Biochemist: The target is a BRCT domain-containing protein from Entamoeba, possibly just one domain of it: MNSLSSKTINQQFFNGYIISLSGFSVQEKLIMKGMIEECGGMCTDDMNSSTITFLIAKALSSEKARCALRWGVPVLNFQWLFDCLKEGRVISINKYVLNTFSY
The starting binder is a nanobody, numbered sequentially along its chain: QVQLQESGGGLVQPGGSLRLSCAASGRSISSYHLSWFRQAPGKEREFVAVAFDSGGSTFYADSVQGRFTVSRDDAKNTVYLQMNSLKPEDTAVYYCAIFRFVPTGTIEFYWGQGTQVTVSA

A model of the two together, with the target as the first chain:
């Protein structure tokens, strides 16, 4: 028998995280919103520097991404979301950050 | 218990094509999201593609968008990954993974054992 399996993952690992999405199709956003909310997070269209934990964006050229950059909110590649699901926990954002270096 | 078995890997020239299959047993895949991950030597396992359980929606990593197509055949309990225009950077062990959200606040995640894909001149 040659299977690797991970049967149970704490689904609520996004509790307390408020995530906005930018640059995705309507259908893509609905799927990503569903994944985030199933894991206990909040997915919002509102851009508010005091509430948003991360922006997940296809590119840095959107107005949401420009706002996030000005506010110091991390802007992440969507692969971070899928890799969190794979791990069953919030993983380091470092290799998923789309932001330019601050120096 | 779900068991996943990948097949279809191998050695292929750049620009070539391969089709990976992942046969599931022990449970129907119809209630699961069906995905592929890959792991290149010295790297962490990374997302490649997903076929969601409803609506036929698919998502792809940027590096494979337009070249790879994930599909599902629920009647055969099988997920596929069609890989076209292969590049050396696609060289990796490819893993089938299926997952679903359970109402009790957990995620069921099952992995296959992997199949090697090598793209070299």
């Amino acid at each position: 028998m040659n299977s690797l399996s991970s049967k149970t993952i704490n689904q609520q690992f996004f509790n307390g995280y408020i995530i906005s999405l930018s640059g995705f199709s309507v259908q893509e956003k609905l799927i990503m919103k569903g994944m985030i909310e199933e894991c206990g997070g909040m997915c919002t269209d509102d851009m508010n520097s005091s509430t948003i934990t991360f922006l997940i964006a296809k590119a840095l050229s959107s107005e949401k991404a420009r706002c996030a950059l000005r506010w110091g909110v991390p802007v992440l590649n969507f692969q971070w979301l899928f890799d969190c699901l794979k791990e069953g926990r919030v993983i380091s954002i470092n290799k998923y950050v789309l932001n330019t270096f601050s120096y | 218990q779900v068991q996943l078995q990948e097949s279809g890997g191998g050695l292929v020239q750049p620009g070539g094509s391969l089709r990976l299959s992942c046969a599931a047993s022990g449970r129907s895949i119809s209630s699961y999201h069906l995905s592929w991950f890959r792991q290149a030597p010295g790297k962490e396992r990374e997302f490649v593609a997903v076929a969601f359980d409803s609506g036929g929606s698919t998502f792809y990593a940027d590096s494979v968008q337009g070249r790879f197509t994930v599909s599902r055949d629920d009647a055969k309990n099988t997920v596929y990954l069609q890989m076209n225009s292969l590049k050396p950077e696609d060289t990796a062990v490819y893993y089938c993974a299926i997952f679903r959200f359970v109402p009790t606040g957990t995620i069921e995640f099952y992995w296959g054992q992997g199949t090697q894909v090598t793209v070299s001149a």
Where do they meet?

Structural biologist: The nanobody's CDR2, CDR3 and framework cover a helical face of the target, including I31, M35, F82, L85 and K86. CDR3 also runs alongside the target's N-terminal stretch, around I9 and Q11. Every structure and outcome here is a model's prediction, unverified by experiment.

Biochemist: Starting from that binder, would S57->T in CDR2 be expected to raise or lower binding?

Structural biologist: Raise it greatly, by prediction. S57 hydrogen-bonds to the target's Q27, whereas threonine rests against the target's I31, and the binder's F109 gains contact with the target's L85. The added methyl group plausibly suits that hydrophobic edge. This mutant becomes the baseline.

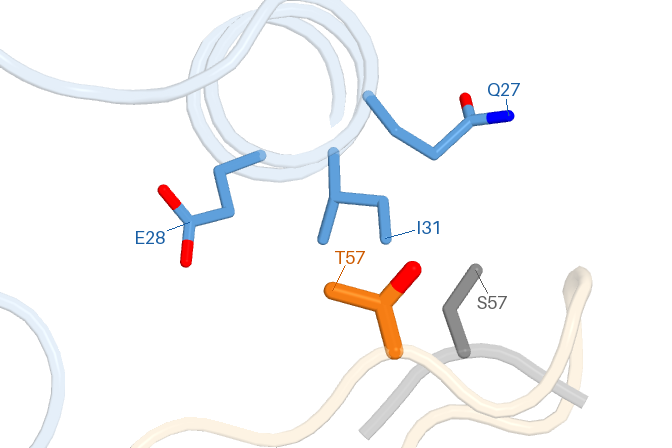
S57->T near the target's Q27, E28 and I31, with the old side chain gray, the new one orange and target residues blue. In every panel, a dashed line is a polar contact in that particular model; the description keeps to bonds found in a majority of the models.

Biochemist: What would H33->Y in CDR1 with F109->D in CDR3 do?

Structural biologist: Probably weaken predicted binding a great deal. The binder shifts to another pose, where Y33, previously without a steady partner, meets the target's F82. Position 109 leaves the target's L85 and K86 for I31. Losing a buried ring could explain it, but the two mutations are confounded. The baseline stays.

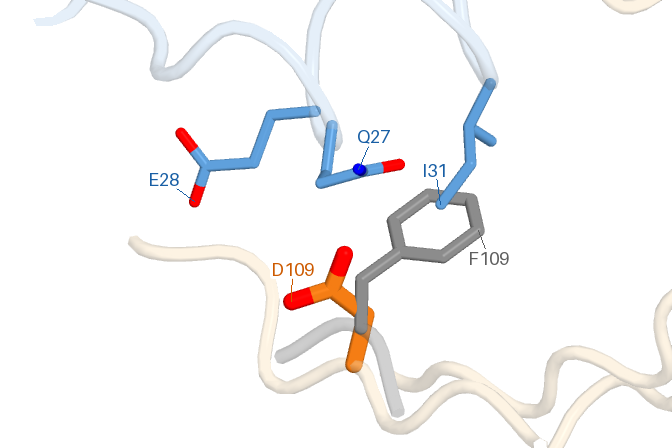
F109->D near the target's Q27, E28 and I31, with the old binder laid onto the new pose.

Biochemist: Does Y110->A in CDR3 compromise predicted binding?

Structural biologist: Yes, in the model it does. Tyrosine lies against the target's S6, which alanine hardly reaches. The ring seems to supply useful surface there, so Y110 stays.

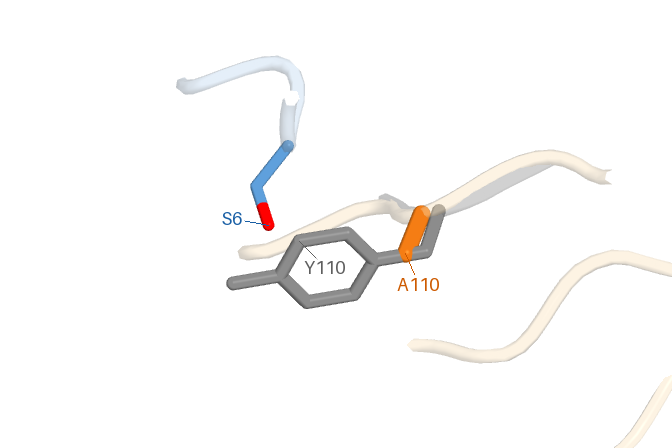
Y110->A beside the target's S6.

Biochemist: Is S54->D in CDR2 expected to let the binder engage more strongly?

Structural biologist: No, about as strongly, it is predicted. S54 has no steady partner, and aspartate adds a hydrogen bond to the target's Q27. An exposed bond may only replace one made with water. We keep serine.

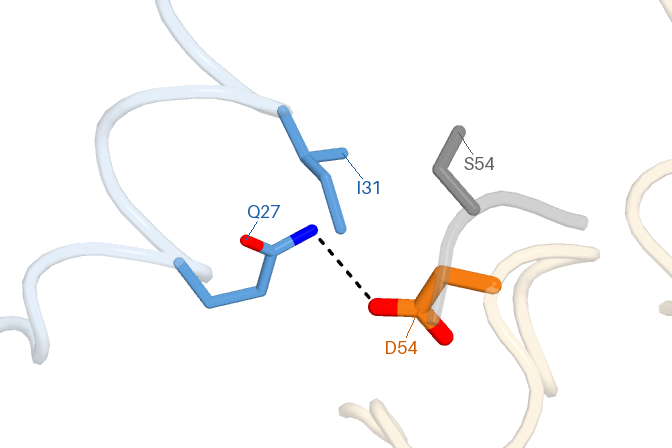
S54->D near the target's Q27 and I31.

Biochemist: Does F52->L in CDR2 with F109->D make it bind better in the model?

Structural biologist: No, predicted binding is far worse. F52 covers the target's I31, M35 and F82, but in the mutant's altered pose L52 lands on L85 and K86, where the binder's F109 used to sit. D109 ends up near the target's E28, a like charge. Either mutation could be responsible, and neither is kept.

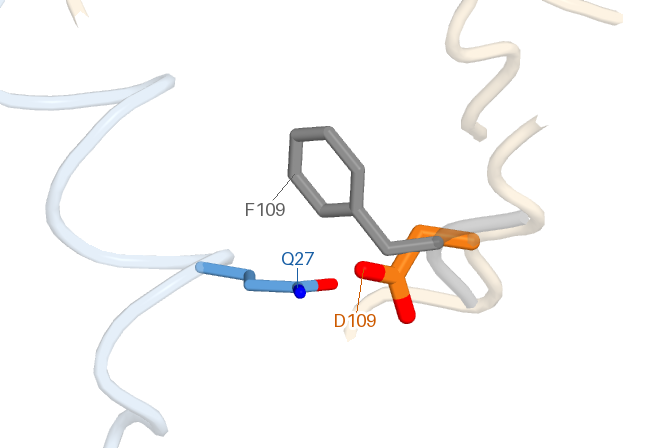
F109->D near the target's Q27, with the old binder laid onto the new pose.

Biochemist: Is F101->V in CDR3 predicted to give the target a stronger partner?

Structural biologist: No, a much weaker one is expected. F101 spans the target's Q11, M35, E38 and L85, and with valine the model finds no convincing placement for the binder. Valine is hydrophobic too, but presumably too short to bridge those residues. F101 stays.

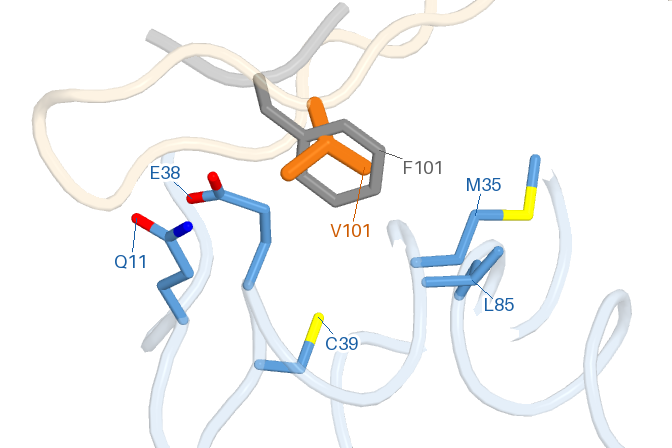
F101->V among the target's Q11, M35, E38, C39 and L85.

Biochemist: Would G105->F with T106->Y, both in CDR3, be predicted to raise or lower binding?

Structural biologist: Raise it, most likely. Position 105 gives up its backbone hydrogen bond to the target's Q11, and the new ring only grazes I9 and Q11. Y106 keeps threonine's backbone bond to Q11 and adds packing against the target's T8. That extra surface may help, though the gain belongs to the pair. Both enter the baseline, alongside T57.

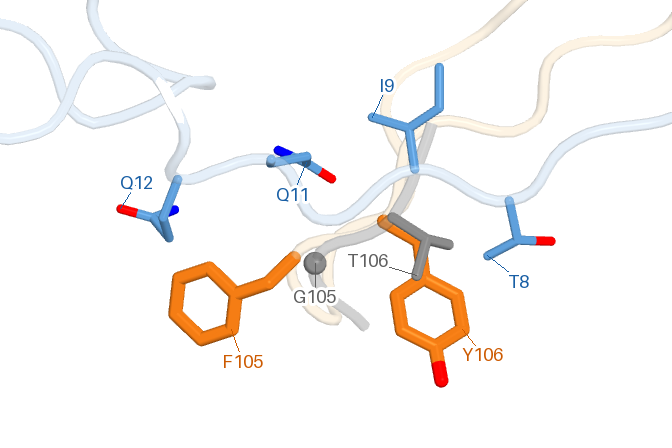
G105->F and T106->Y near the target's T8, I9, Q11 and Q12.

Biochemist: What do you expect from H33->Y with Y106->I?

Structural biologist: Weaker binding is predicted. I106 retains both the contact with the target's T8 and the backbone bond to Q11. Y33 gains the target's M35, while the binder's Q3 and F105 pick up the target's M1 and Q12, respectively. These contacts don't explain the loss, and the baseline stands.

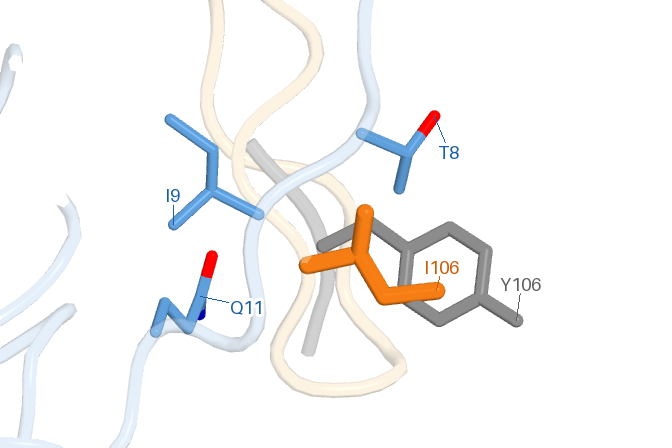
Y106->I near the target's T8, I9 and Q11.

Biochemist: Does F105->E with Y106->K compromise modelled binding?

Structural biologist: Yes, severely, by prediction. E105 just brushes the target's I9, Q11 and Q12, and K106 preserves the T8 contact and Q11 bond. Elsewhere, the binder's F99 loses the target's L85. Replacing two rings with charges may unsettle the loop, so both are dropped.

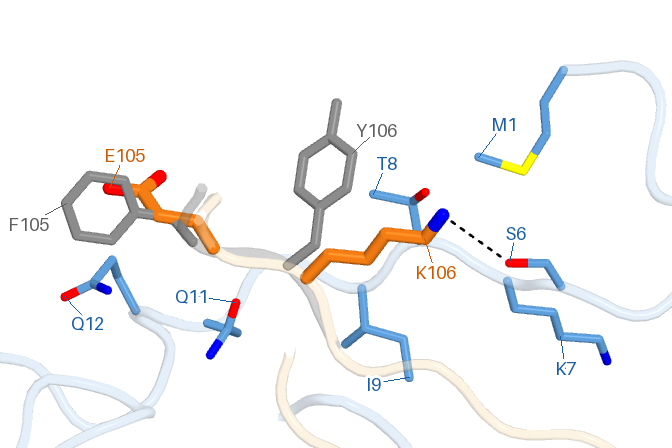
F105->E and Y106->K along the target's N-terminal stretch, including T8, I9, Q11 and Q12.

Biochemist: Is F109->D alone expected to let it engage more strongly?

Structural biologist: No, far less strongly in the model, which cannot settle on a pose. In this baseline F109 makes a backbone bond to the target's K7 and nestles against I9, L85 and K86. Aspartate might seem a match for lysine, but the surroundings are largely hydrocarbon, where burying a charge is probably costly. This mutation could also suffice to explain both earlier pairs containing it. F109 stays.

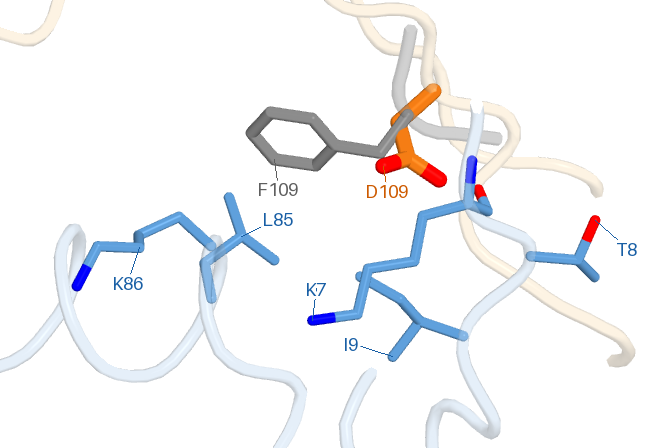
F109->D near the target's K7, I9, L85 and K86, with the mutant laid onto the earlier pose.

Biochemist: Is F52->L alone predicted to make it bind better?

Structural biologist: No, computed binding falls sharply. Leucine holds on to the target's I31 but loses M35 and F82, and the binder's F99 loses the target's L85. The broad ring appears necessary to reach both helices, so we keep F52.

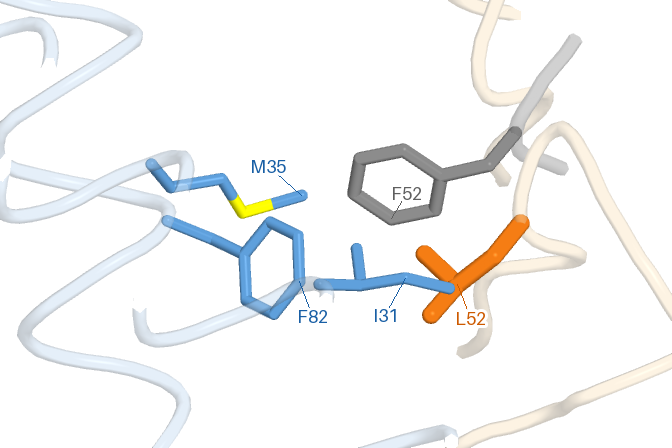
F52->L beside the target's I31, M35 and F82.

Biochemist: In the model, does F99->L in CDR3 give the target a stronger partner?

Structural biologist: No, a far weaker one is predicted. F99 leans on the target's L85, and the leucine mutant has no reliable pose. The ring may both fill space and brace CDR3, so a short contact list can understate a residue's role. F99 stays.

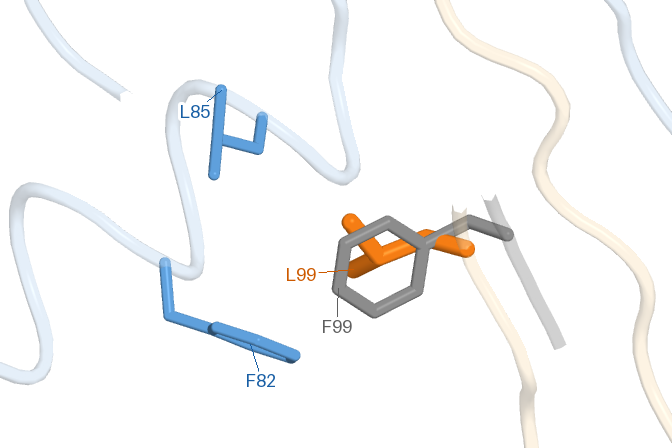
F99->L near the target's F82 and L85.

Biochemist: Would V102->R with F105->G, both in CDR3, be expected to raise or lower binding?

Structural biologist: Neither, most likely. V102 and F105 only skim the target's Q11, whereas R102 and G105 each form a backbone hydrogen bond to it. The ring at 105 looks dispensable in this combination, although arginine could be compensating for its loss. The baseline is unchanged.

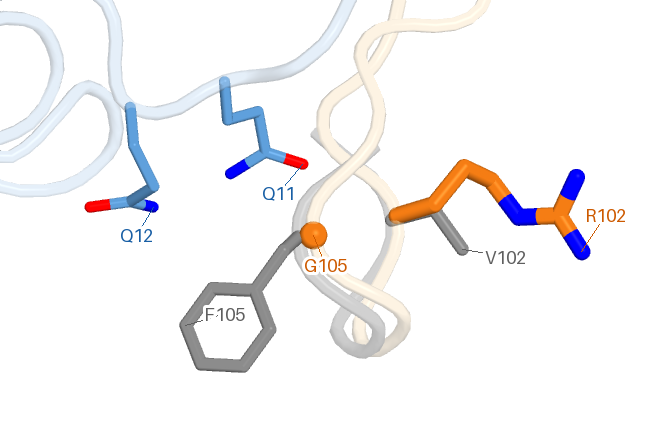
V102->R and F105->G near the target's Q11 and Q12.

Biochemist: What would F101->L do?

Structural biologist: It is expected to weaken binding greatly. The binder adopts a different pose, with L101 on the target's F78, Q79 and F82 instead of M35, E38 and L85. Leucine is longer than valine, yet apparently still cannot stand in for the flat ring. It isn't kept.

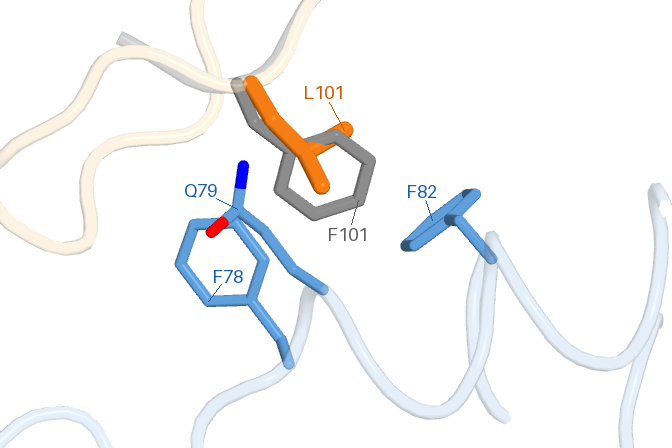
F101->L near the target's F78, Q79 and F82, with the old binder laid onto the new pose.

Biochemist: Does T104->G in CDR3 compromise computed binding?

Structural biologist: No, it is predicted to match the baseline. T104 has no lasting contact, and glycine makes only glancing ones with the target's Q11 and E38. The binder's Y110 also gains the target's S5. The threonine side chain seems to contribute little, but with no gain it stays.

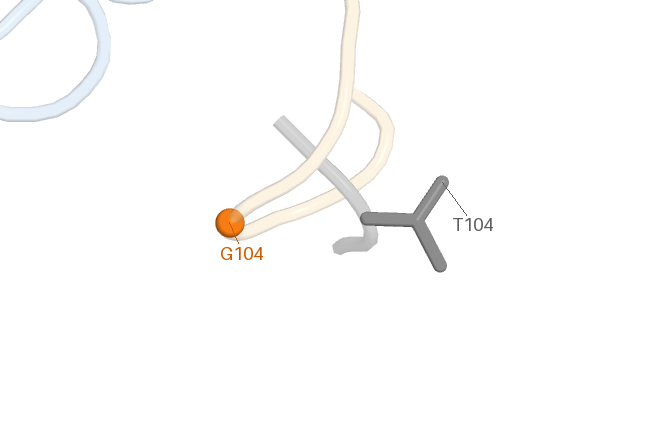
T104->G with the old binder laid onto the new pose and no target residue close enough to draw.

Biochemist: Is F99->K with V102->T predicted to let it engage more strongly?

Structural biologist: No, much less strongly is the expectation, and no dependable pose emerges. Lysine puts a charge where a ring met the target's L85, while V102 scarcely touched the target's Q11. The leucine result makes position 99 the likelier cause, without proving it. Neither is adopted.

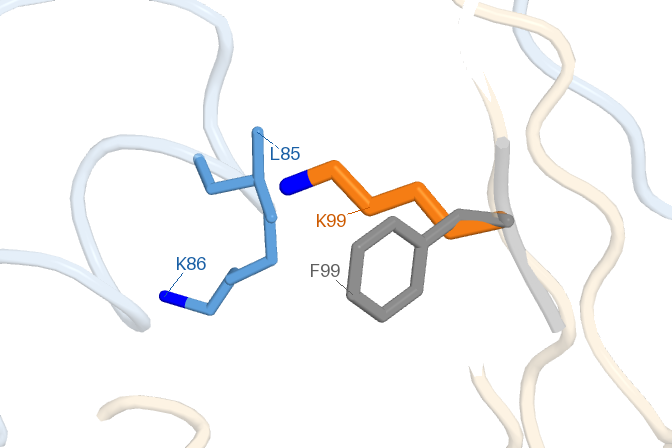
F99->K near the target's L85 and K86, with the mutant laid onto the earlier pose.

Biochemist: Is F101->Y with Y110->I expected to make it bind better?

Structural biologist: No, it is modelled to bind far worse, with no trustworthy placement. Tyrosine's hydroxyl may fit poorly among the target's M35, E38 and L85, but the mutant also loses the ring on the target's S6, which mattered earlier. Blame can't be divided, and the baseline holds.

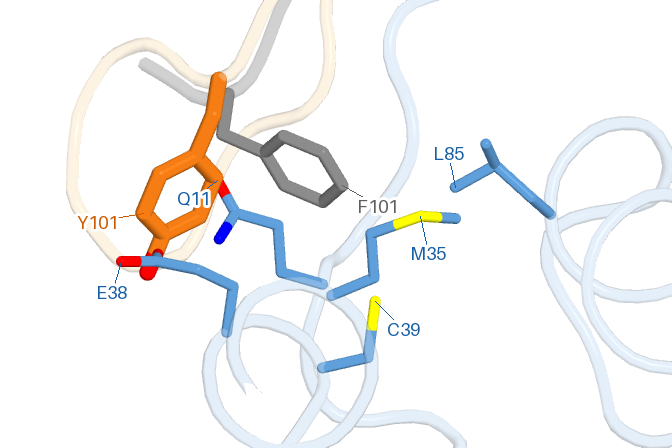
F101->Y among the target's Q11, M35, E38, C39 and L85, with the mutant laid onto the earlier pose.

Biochemist: Does V50->H with F59->G, both in CDR2, give the target a stronger partner in the model?

Structural biologist: No, a much weaker one by prediction, and its pose is uncertain. V50 sits on the target's F82, and F59 covers E28, M32, F78 and F82. Adding a polar ring and removing a large hydrophobic one could each disrupt that patch. Both are discarded.

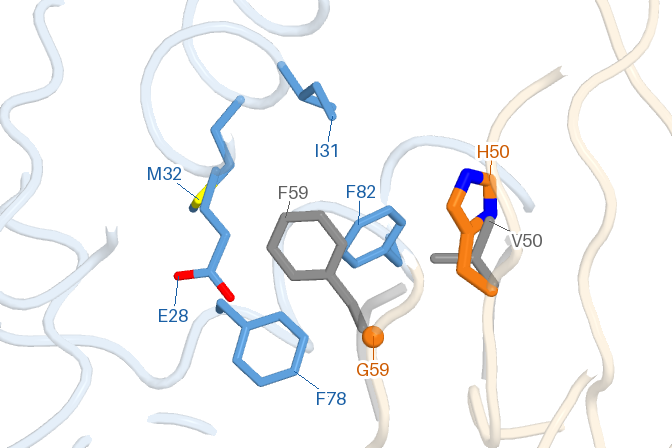
V50->H and F59->G near the target's E28, I31, M32, F78 and F82, with the mutant laid onto the earlier pose.

Biochemist: Would F101->M with F105->Y be predicted to raise or lower binding?

Structural biologist: Lower it greatly, most likely, and the model can't place the binder with confidence. F105 only grazed the target's I9 and Q11, so I suspect flexible methionine fails to replace the ring against M35, E38 and L85. The pair doesn't isolate that, and we keep the baseline.

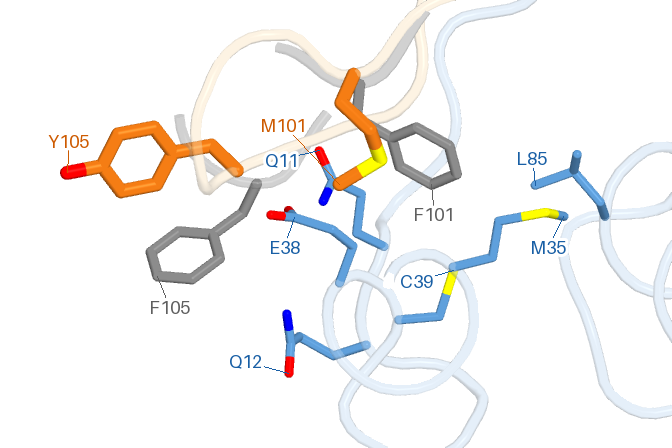
F101->M and F105->Y near the target's Q11, Q12, M35, E38 and L85, with the mutant laid onto the earlier pose.

Biochemist: Which design comes out best overall?

Structural biologist: The one carrying S57->T, G105->F and T106->Y. It is predicted to bind far better than the start, with moderate confidence in its interface. Its sequence is: QVQLQESGGGLVQPGGSLRLSCAASGRSISSYHLSWFRQAPGKEREFVAVAFDSGGTTFYADSVQGRFTVSRDDAKNTVYLQMNSLKPEDTAVYYCAIFRFVPTFYIEFYWGQGTQVTVSA

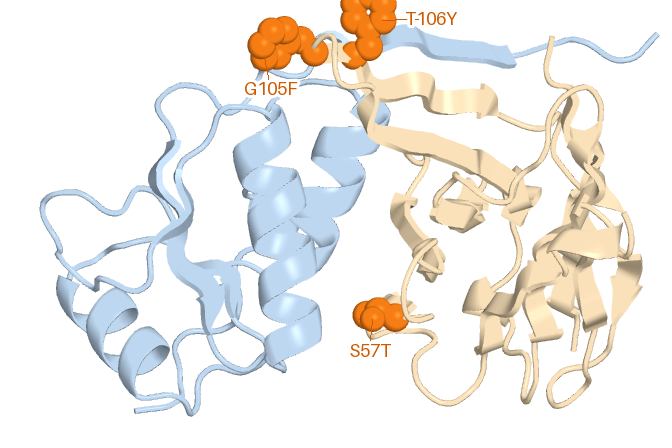
The final complex, with the target pale blue, the binder pale orange and the side chains changed from the start as orange spheres.

Biochemist: So what does this target want from a binder?

Structural biologist: The predictions favor broad aromatic coverage of its hydrophobic face. The clearest cases are the binder's phenylalanines: F52 on the target's I31, M35 and F82; F99 on L85; F101 on M35, E38 and L85; and F109 on I9, L85 and K86. The binder's V50 and F59 probably help cover the target's F82, though they change only as a pair.

At the edges, the model favors threonine at binder position 57 against the target's I31, tyrosine at 110 against S6, and, less certainly, tyrosine at 106 against T8. Backbone bonds from the binder's Y106, I107, F109 and W111 tie it to the target's N-terminal stretch. Binder positions 54 and 104, and 102 and 105 together, look more forgiving.

The predictions argue against shrinking the central rings, even to leucine, and against placing charges on the hydrophobic patch. An extra hydrogen bond or contact is not in itself a sign of better predicted binding.